The target is EthD, an ethyl tert-butyl ether degradation protein from Sphingomonadaceae: MLKIVVLMKKKAGMSRADFIDHYENVHSVLGRKYLGHLFLNYVRNYPQGPMLPGGAGESSTPYDCITEIWLRDEAALNEMRAIIARPDVSAVLKADEQLFQDKAESHFLIVEEHRDG

The starting design is a 72-residue minibinder: SREFLDKQVAIASRLDLSEEELRDFAEVLVEVWIYLSEEAGVEVTDEDIREFREAAREKIEEVIEEKRRRAA

Predicted starting complex, target first:
């Protein structure tokens, strides 16, 4: 199993409510349309604030969503890359990402997961 | 469907988008609407698609006109 974590910053000037609405009702739908057959899990986490309020040096995260995607294996990852590279898919995804995401401050990461037990 | 369109266009209208970006977004909304309809098991005809696309384009052109008036 492979895990992707997306650290996403919303477009400047977009409210948190509008960002969540757009991601849930437009962008995630496009994700399911093109890539949903590869996803073992697809979760959007919208930070609500730090766990430990009121401490000195406490800061908010710069990210507006932390997205988790699980894929079966490397073959699924390669298929995901191939689908995203299709000009018709790329055009639609780019058009939507420009609307709500700050791509320069967002990161799509393949992660190595370590678990207790 | 019209509630979905109105809401997403309202969100887009609050953003600093070019006319090209706004027009591209109309086509994004068509793609999303078709998929959501199929996912829900709703039959979507070619005529239904044309009607929704025309509505989406019309709403986006209204946003473009409003932005032009404010810039004048």
């Amino acid at each position: 199993m492979l895990k992707i974590v997306v650290l996403m910053k919303k477009k400047a000037g977009m409210s948190r409510a509008d960002f969540i609405d757009h991601y849930e009702n437009v962008h995630s739908v496009l994700g399911r349309k093109y890539l949903g057959h590869l996803f073992l899990n697809y979760v959007r986490n919208y930070p609500q604030g730090p766990m430990l309020p009121g401490g000195a040096g406490e800061s908010s995260t710069p990210y507006d969503c932390i997205t988790e995607i699980w894929l079966r294996d490397e073959a699924a990852l390669n298929e995901m890359r191939a689908i995203i590279a299709r000009p018709d898919v790329s055009a639609v995804l780019k058009a939507d990402e420009q609307l709500f995401q700050d791509k320069a401050e967002s990161h799509f990461l393949i992660v190595e997961e370590h678990r207790d037990g | 469907s019209r509630e979905f369109l109105d809401k997403q266009v309202a969100i887009a209208s609050r953003l600093d988008l070019s006319e090209e970006e706004l027009r591209d977004f109309a086509e994004v909304l068509v793609e999303v609407w078709i998929y959501l309809s199929e996912e829900a098991g709703v039959e979507v005809t070619d005529e239904d698609i044309r009607e929704f696309r025309e509505a989406a384009r019309e709403k986006i052109e209204e946003v473009i006109e409003e932005k032009r008036r404010r810039a004048a």

The site is mostly helical. The target's Val26, Val29, Leu30 and Leu99 offer hydrophobic surface, flanked by its acidic Asp18 and Asp21 and its basic Arg32 and Lys33. The binder covers this with its first two helices and the loop between them. All structures and binding effects here are computed predictions, not measurements. Each trial edits the incumbent, the best binder so far.

How do Ala12→Gly, Leu15→Gln and Leu36→Phe alter the way the binder recognises the target? Predicted recognition worsens, so the starting design stays. In the loop, Gln15 keeps leucine's contact with target Met14 but loses target Leu99, while Phe36 still meets target Val29. Lost hydrophobic packing and a flexible glycine in the first helix could both contribute.

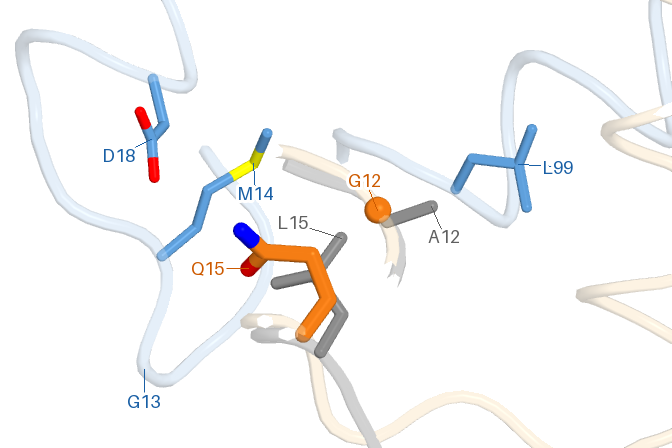
Leu15→Gln and Ala12→Gly near target Met14 and Leu99, with old side chains gray, new ones orange and target residues blue. These views use one predicted model apiece and draw its polar contacts as dashes; the text goes by what most predictions agree on, which may be fewer bonds.

Consider Arg14→Phe, Asp24→Asn and Phe25→Ile. Do they raise, lower or preserve binding? They lower predicted binding sharply. Position 14 loses its salt bridge to target Asp18, and Ile25 keeps target Leu99 but no longer reaches target His22. Asn24 settles against target Ala95, apparently without compensating.

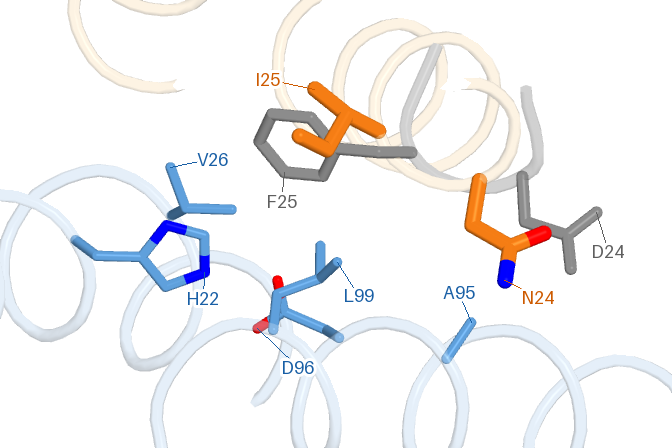
Phe25→Ile and Asp24→Asn near target His22, Ala95 and Leu99.

Would Gln8→Met, Glu31→Gln and Tyr35→Phe compromise the binder's hold? Unlikely; the hold is predicted to tighten, and this becomes the incumbent. Met8 trades a hydrogen bond to target Asp21 for packing on target Asn25, keeping target Val26. Gln31 gives up a salt bridge to target Lys33 and rests on target Val92. Phe35 keeps tyrosine's partners. The new packing may outweigh the lost polar bonds.

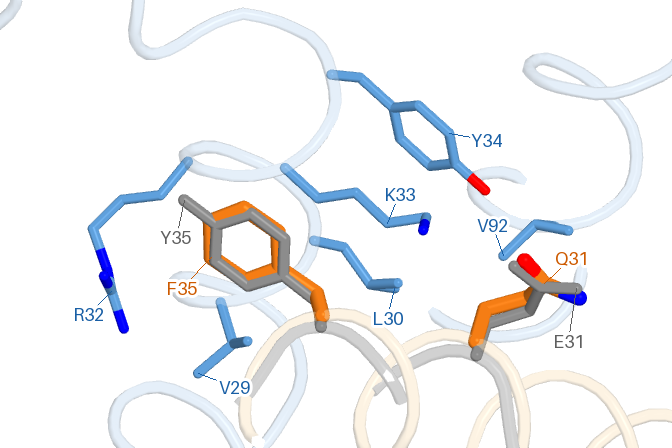
Tyr35→Phe and Glu31→Gln near target Val29, Arg32, Lys33 and Val92.

Does the reversal Phe35→Tyr disrupt association with the target? No, modelled association is essentially unaffected, and Phe35 stays. Either ring lies against target Val29, Arg32 and Lys33. The hydroxyl seems unimportant, which points to position 8, position 31 or both for the previous gain.

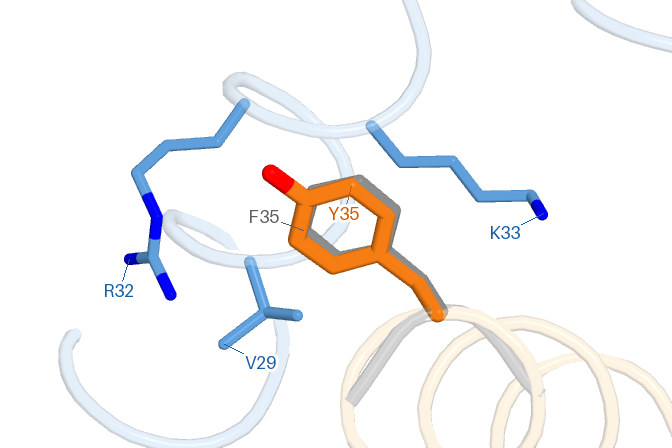
Phe35→Tyr beside target Val29, Arg32 and Lys33.

What do Phe4→Val, Lys7→Arg and Val28→Tyr do to recognition? Predicted recognition becomes far worse. In the incumbent, Phe4 grazes the target, Lys7 pairs with target Asp21, and Val28 touches target Asp96. The edited binder cannot be placed reliably, so there are no new contacts to explain the drop.

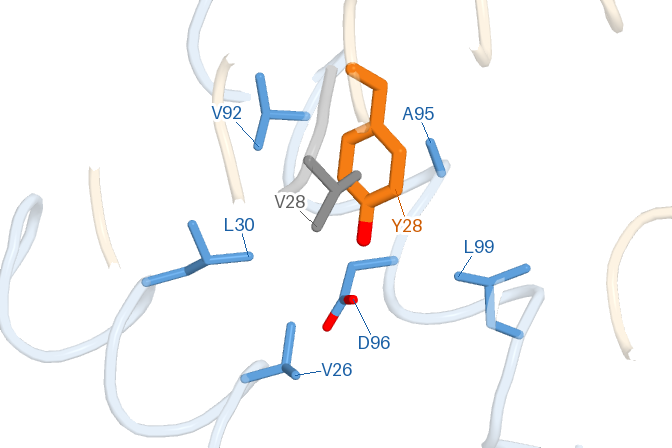
Val28→Tyr near target Val92, Ala95 and Asp96.

Take Arg14→Trp, Leu15→Ile and Leu36→Lys. Does binding rise, fall or hold? Computed binding falls steeply. Trp14 touches target Asp18 but cannot pair with its charge, and the binder's Lys7 also loses its salt bridge. Ile15 shifts from target Met14 to target Lys11, while Lys36 brings a positive charge near target Arg32. No single edit can take the blame.

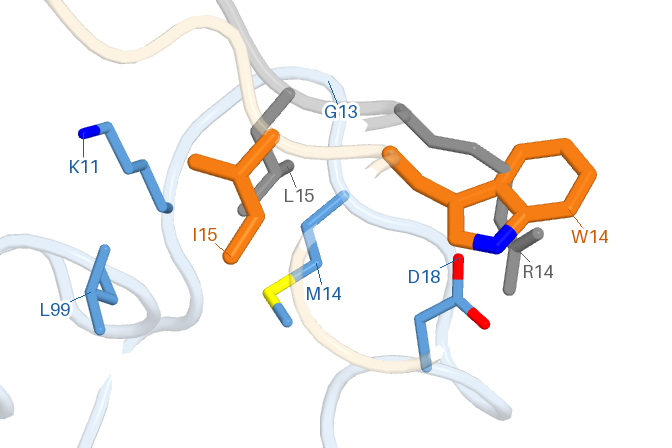
Leu15→Ile and Arg14→Trp near target Lys11, Met14, Asp18 and Leu99.

Is Leu17→Val likely to loosen the binder's hold? No, the modelled hold tightens, and the edit is carried forward. The shorter loop residue still touches target Leu99, and the binder's Val28 gains contact with target Val92. A smaller side chain here may let the second helix sit more snugly.

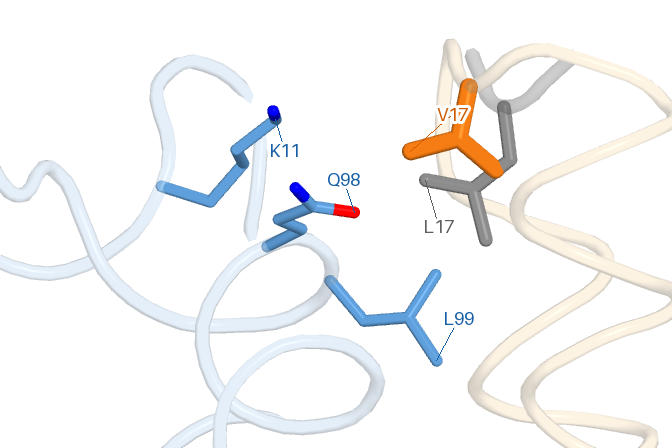
Leu17→Val near target Lys11, Gln98 and Leu99.

Do Phe4→Trp, Leu15→Val and Val32→Ala disrupt association? No, they promote predicted association, and all three join the incumbent. Trp4 hydrogen-bonds to the backbone of target Asn25, which phenylalanine's ring cannot do. Val15 leaves target Met14 and Leu99 for target Lys11. Ala32 keeps target Val29 but gives up target Val26 and Leu30. The gain belongs to the set, and it comes despite some lost hydrophobic contact.

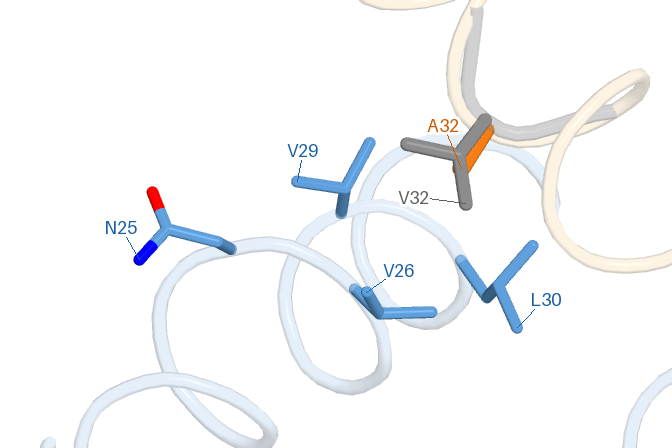
Val32→Ala beside target Val26, Val29 and Leu30.

How does Val28→Tyr alone alter recognition? Predicted recognition worsens greatly. Tyrosine retains target Val92, Ala95 and Asp96, adds target Leu99, and hydrogen-bonds to the backbone of target Ala91. Yet the binder's Trp4, Glu21 and Gln31 all lose contacts. The large ring probably makes its local gains by displacing the rest of the binder.

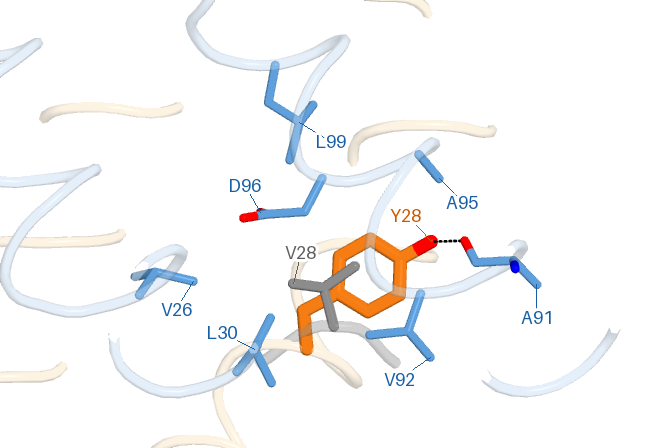
Val28→Tyr among target Ala91, Val92, Ala95, Asp96 and Leu99.

Consider Arg14→Lys, Leu29→Ile and Ala32→Tyr. Do they raise, lower or preserve binding? They lower predicted binding by a wide margin. Lys14 preserves the salt bridge to target Asp18, and binder position 29 had little contact to lose. Tyr32 spreads across target Asn25, Val26, Val29 and Leu30 and bonds to the Asn25 backbone, while the binder's Trp4 and Met8 lose that residue. Crowding at position 32 is a plausible cause.

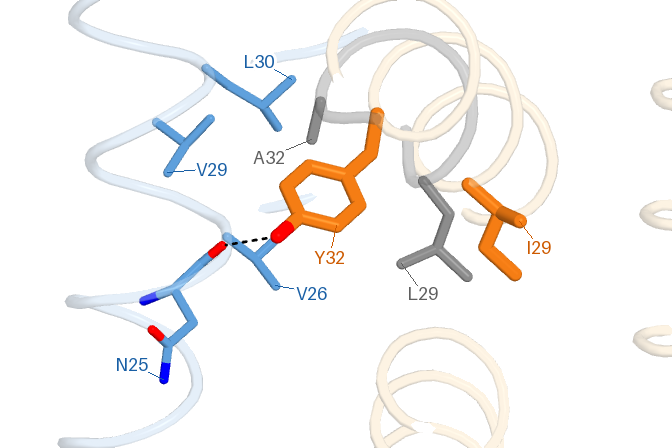
Ala32→Tyr and Leu29→Ile near target Asn25, Val26, Val29 and Leu30.

Would Arg14→Val compromise the hold? Yes, the hold is expected to weaken. Short, uncharged valine only brushes target Asp18, where arginine forms a salt bridge, and the binder's Glu21 loses target Gln98. As a lone edit, this is good evidence that the charge pair is useful.

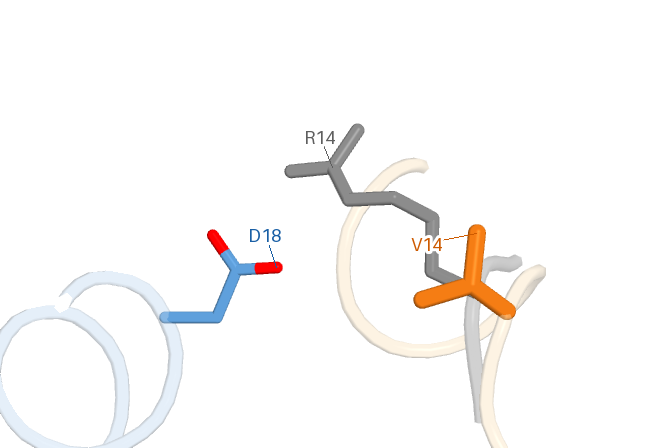
Arg14→Val opposite target Asp18.

Do Arg14→Ala, Ala32→Val and Leu36→Phe disrupt association? Yes, modelled association is badly disrupted. Val32 regains target Val26 and Leu30, and Phe36 stays on target Val29, but Ala14 loses target Asp18. The missing salt bridge probably contributes, and the added bulk on the second helix may too.

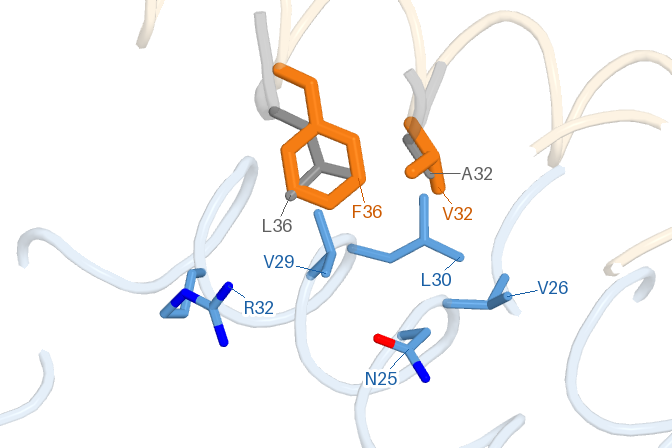
Ala32→Val and Leu36→Phe near target Val26, Val29 and Leu30.

How does Lys7→Arg affect recognition? Predicted recognition is about the same, so Lys7 stays. Arginine keeps the salt bridge to target Asp21, and the binder's Ile11 picks up the packing that lysine had there. Either positive side chain appears to serve.

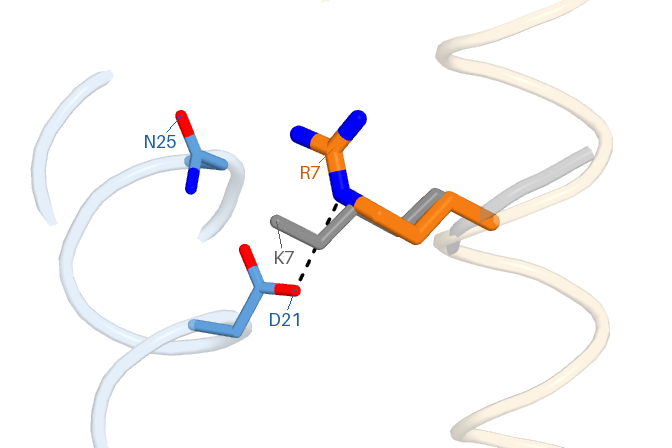
Lys7→Arg near target Asp21 and Asn25.

Take Ile11→Ala, Phe25→Val and Leu36→Phe. Is binding raised, lowered or preserved? Computed binding is much lower. Ala11 no longer reaches target Asp18, Val25 loses target His22, and Phe36 only skims target Val29. The binder's Trp4 and Met8 also let go of target Asn25, suggesting a general loosening across both helices.

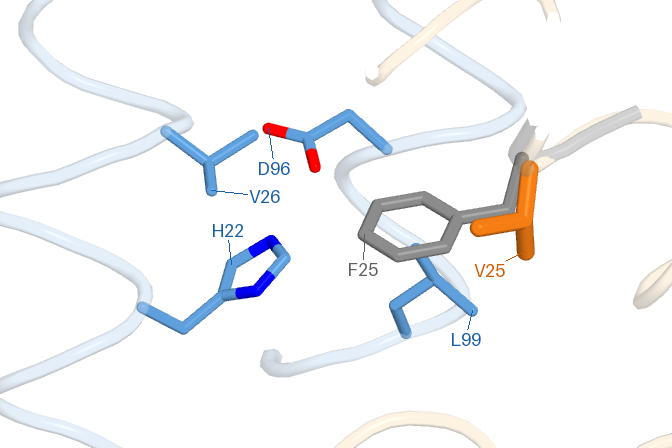
Phe25→Val near target His22 and Leu99.

Would Met8→Gln, Val28→Ile and Gln31→Tyr compromise the hold? Yes, the predicted hold weakens severely. Gln8 recovers its hydrogen bond to target Asp21 but loses target Asn25. Ile28 loses target Val92, and Tyr31 keeps that valine but loses target Lys33. Larger side chains may fit poorly here, though the edits cannot be separated.

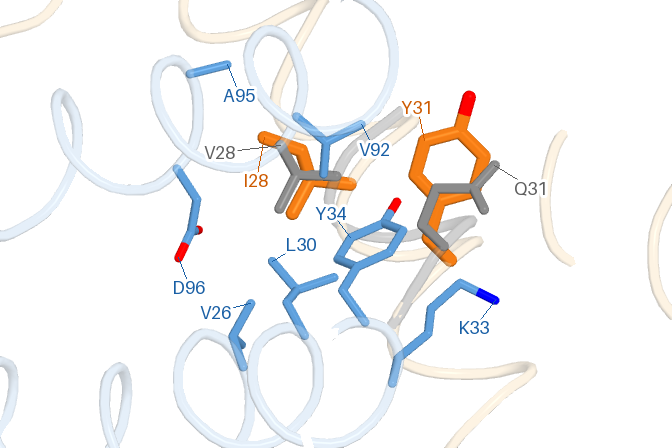
Val28→Ile and Gln31→Tyr near target Lys33, Val92, Ala95 and Asp96.

Does Leu36→Arg disrupt association? No, computed association is about unchanged, and Leu36 stays. Arginine lies against target Val29 as leucine does, presumably using its hydrocarbon stem. A positive charge is thus tolerated at this position, which cautions against blaming the earlier Lys36 result on charge alone.

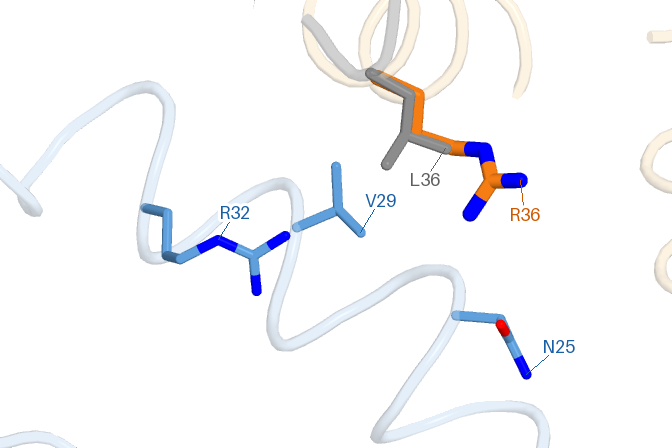
Leu36→Arg near target Val29 and Arg32.

How does Ala32→His alter recognition? Predicted recognition is far worse. Histidine keeps target Val29, adds target Val26 and bonds to the backbone of target Asn25. Meanwhile the binder's Trp4 and Met8 lose that asparagine, just as they do with Tyr32. This single edit strengthens the inference that a ring here crowds out the first helix.

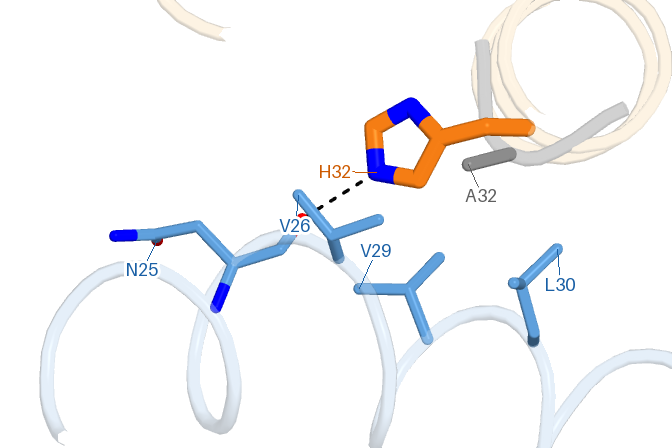
Ala32→His beside target Asn25, Val26 and Val29.

Consider Phe25→Gln. Does it raise, lower or preserve binding? It roughly preserves predicted binding, and Phe25 stays. Glutamine loses target His22, keeps target Leu99 and hydrogen-bonds to the backbone of target Ala95. That bond and new packing by the binder's Ala12, Val15 and Leu29 may make up for the ring. The binder's Trp4 also loses its hydrogen bond, so that bond seems replaceable.

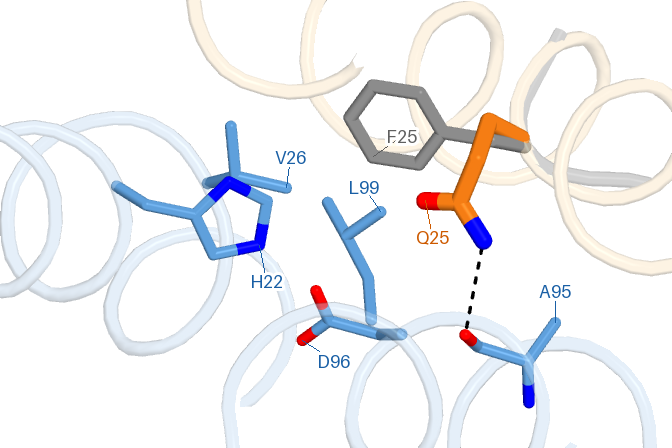
Phe25→Gln near target His22, Ala95 and Leu99.

Would Leu22→Phe compromise the hold? Unlikely; the modelled hold stays about the same, and the incumbent stands. Leucine only grazes target Leu99, and phenylalanine makes no lasting contact. The binder's Ile11, Ala12 and Val17 gain some packing, without evident benefit.

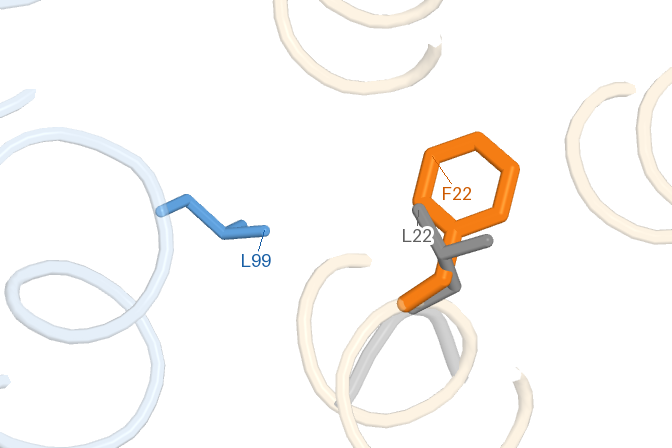
Leu22→Phe near target Leu99.

The best design overall carries Phe4→Trp, Gln8→Met, Leu15→Val, Leu17→Val, Glu31→Gln, Val32→Ala and Tyr35→Phe, and is predicted to bind far better than the start.

Its sequence is: SREWLDKMVAIASRVDVSEEELRDFAEVLVQAWIFLSEEAGVEVTDEDIREFREAAREKIEEVIEEKRRRAA

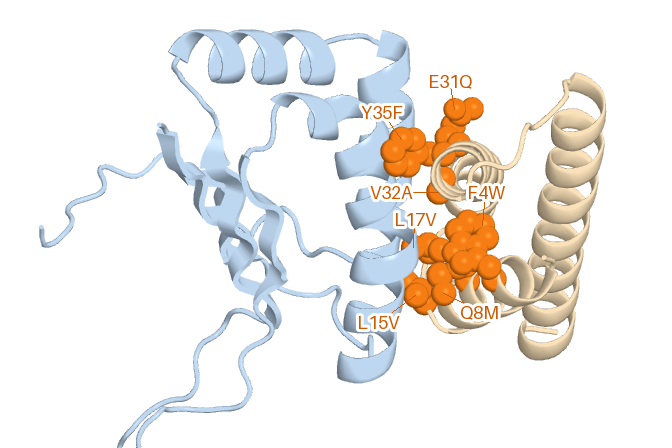
The whole final complex, with the target pale blue, the binder pale orange and side chains that differ from the start as orange spheres.

What does this target want from a binder? On the first helix, the predictions favor positive charges facing its acids: Arg14 for target Asp18, and lysine or arginine at position 7 for target Asp21. Between them, the binder's Ile11 rests on target Asp18. Trp4 and Met8 engage target Asn25, although each arrives in a group of edits and neither is tested alone. In the loop, valine is favored over leucine at position 17, with less direct support for valine at 15.

On the second helix, the predictions favor compact side chains in the middle: Val28 against target Val92, Ala95 and Asp96, and Ala32 against target Val29. Nearby, Gln31 lies on target Lys33 and Val92, and Glu39 pairs with target Arg32. Other binder positions allow a choice, with phenylalanine or glutamine at 25, phenylalanine or tyrosine at 35, and leucine or arginine at 36.

The predictions most clearly disfavor removing the positive charge at binder position 14 and placing a ring at 28 or 32. Those rings add contacts of their own, even hydrogen bonds, but contacts elsewhere give way and predicted binding falls sharply.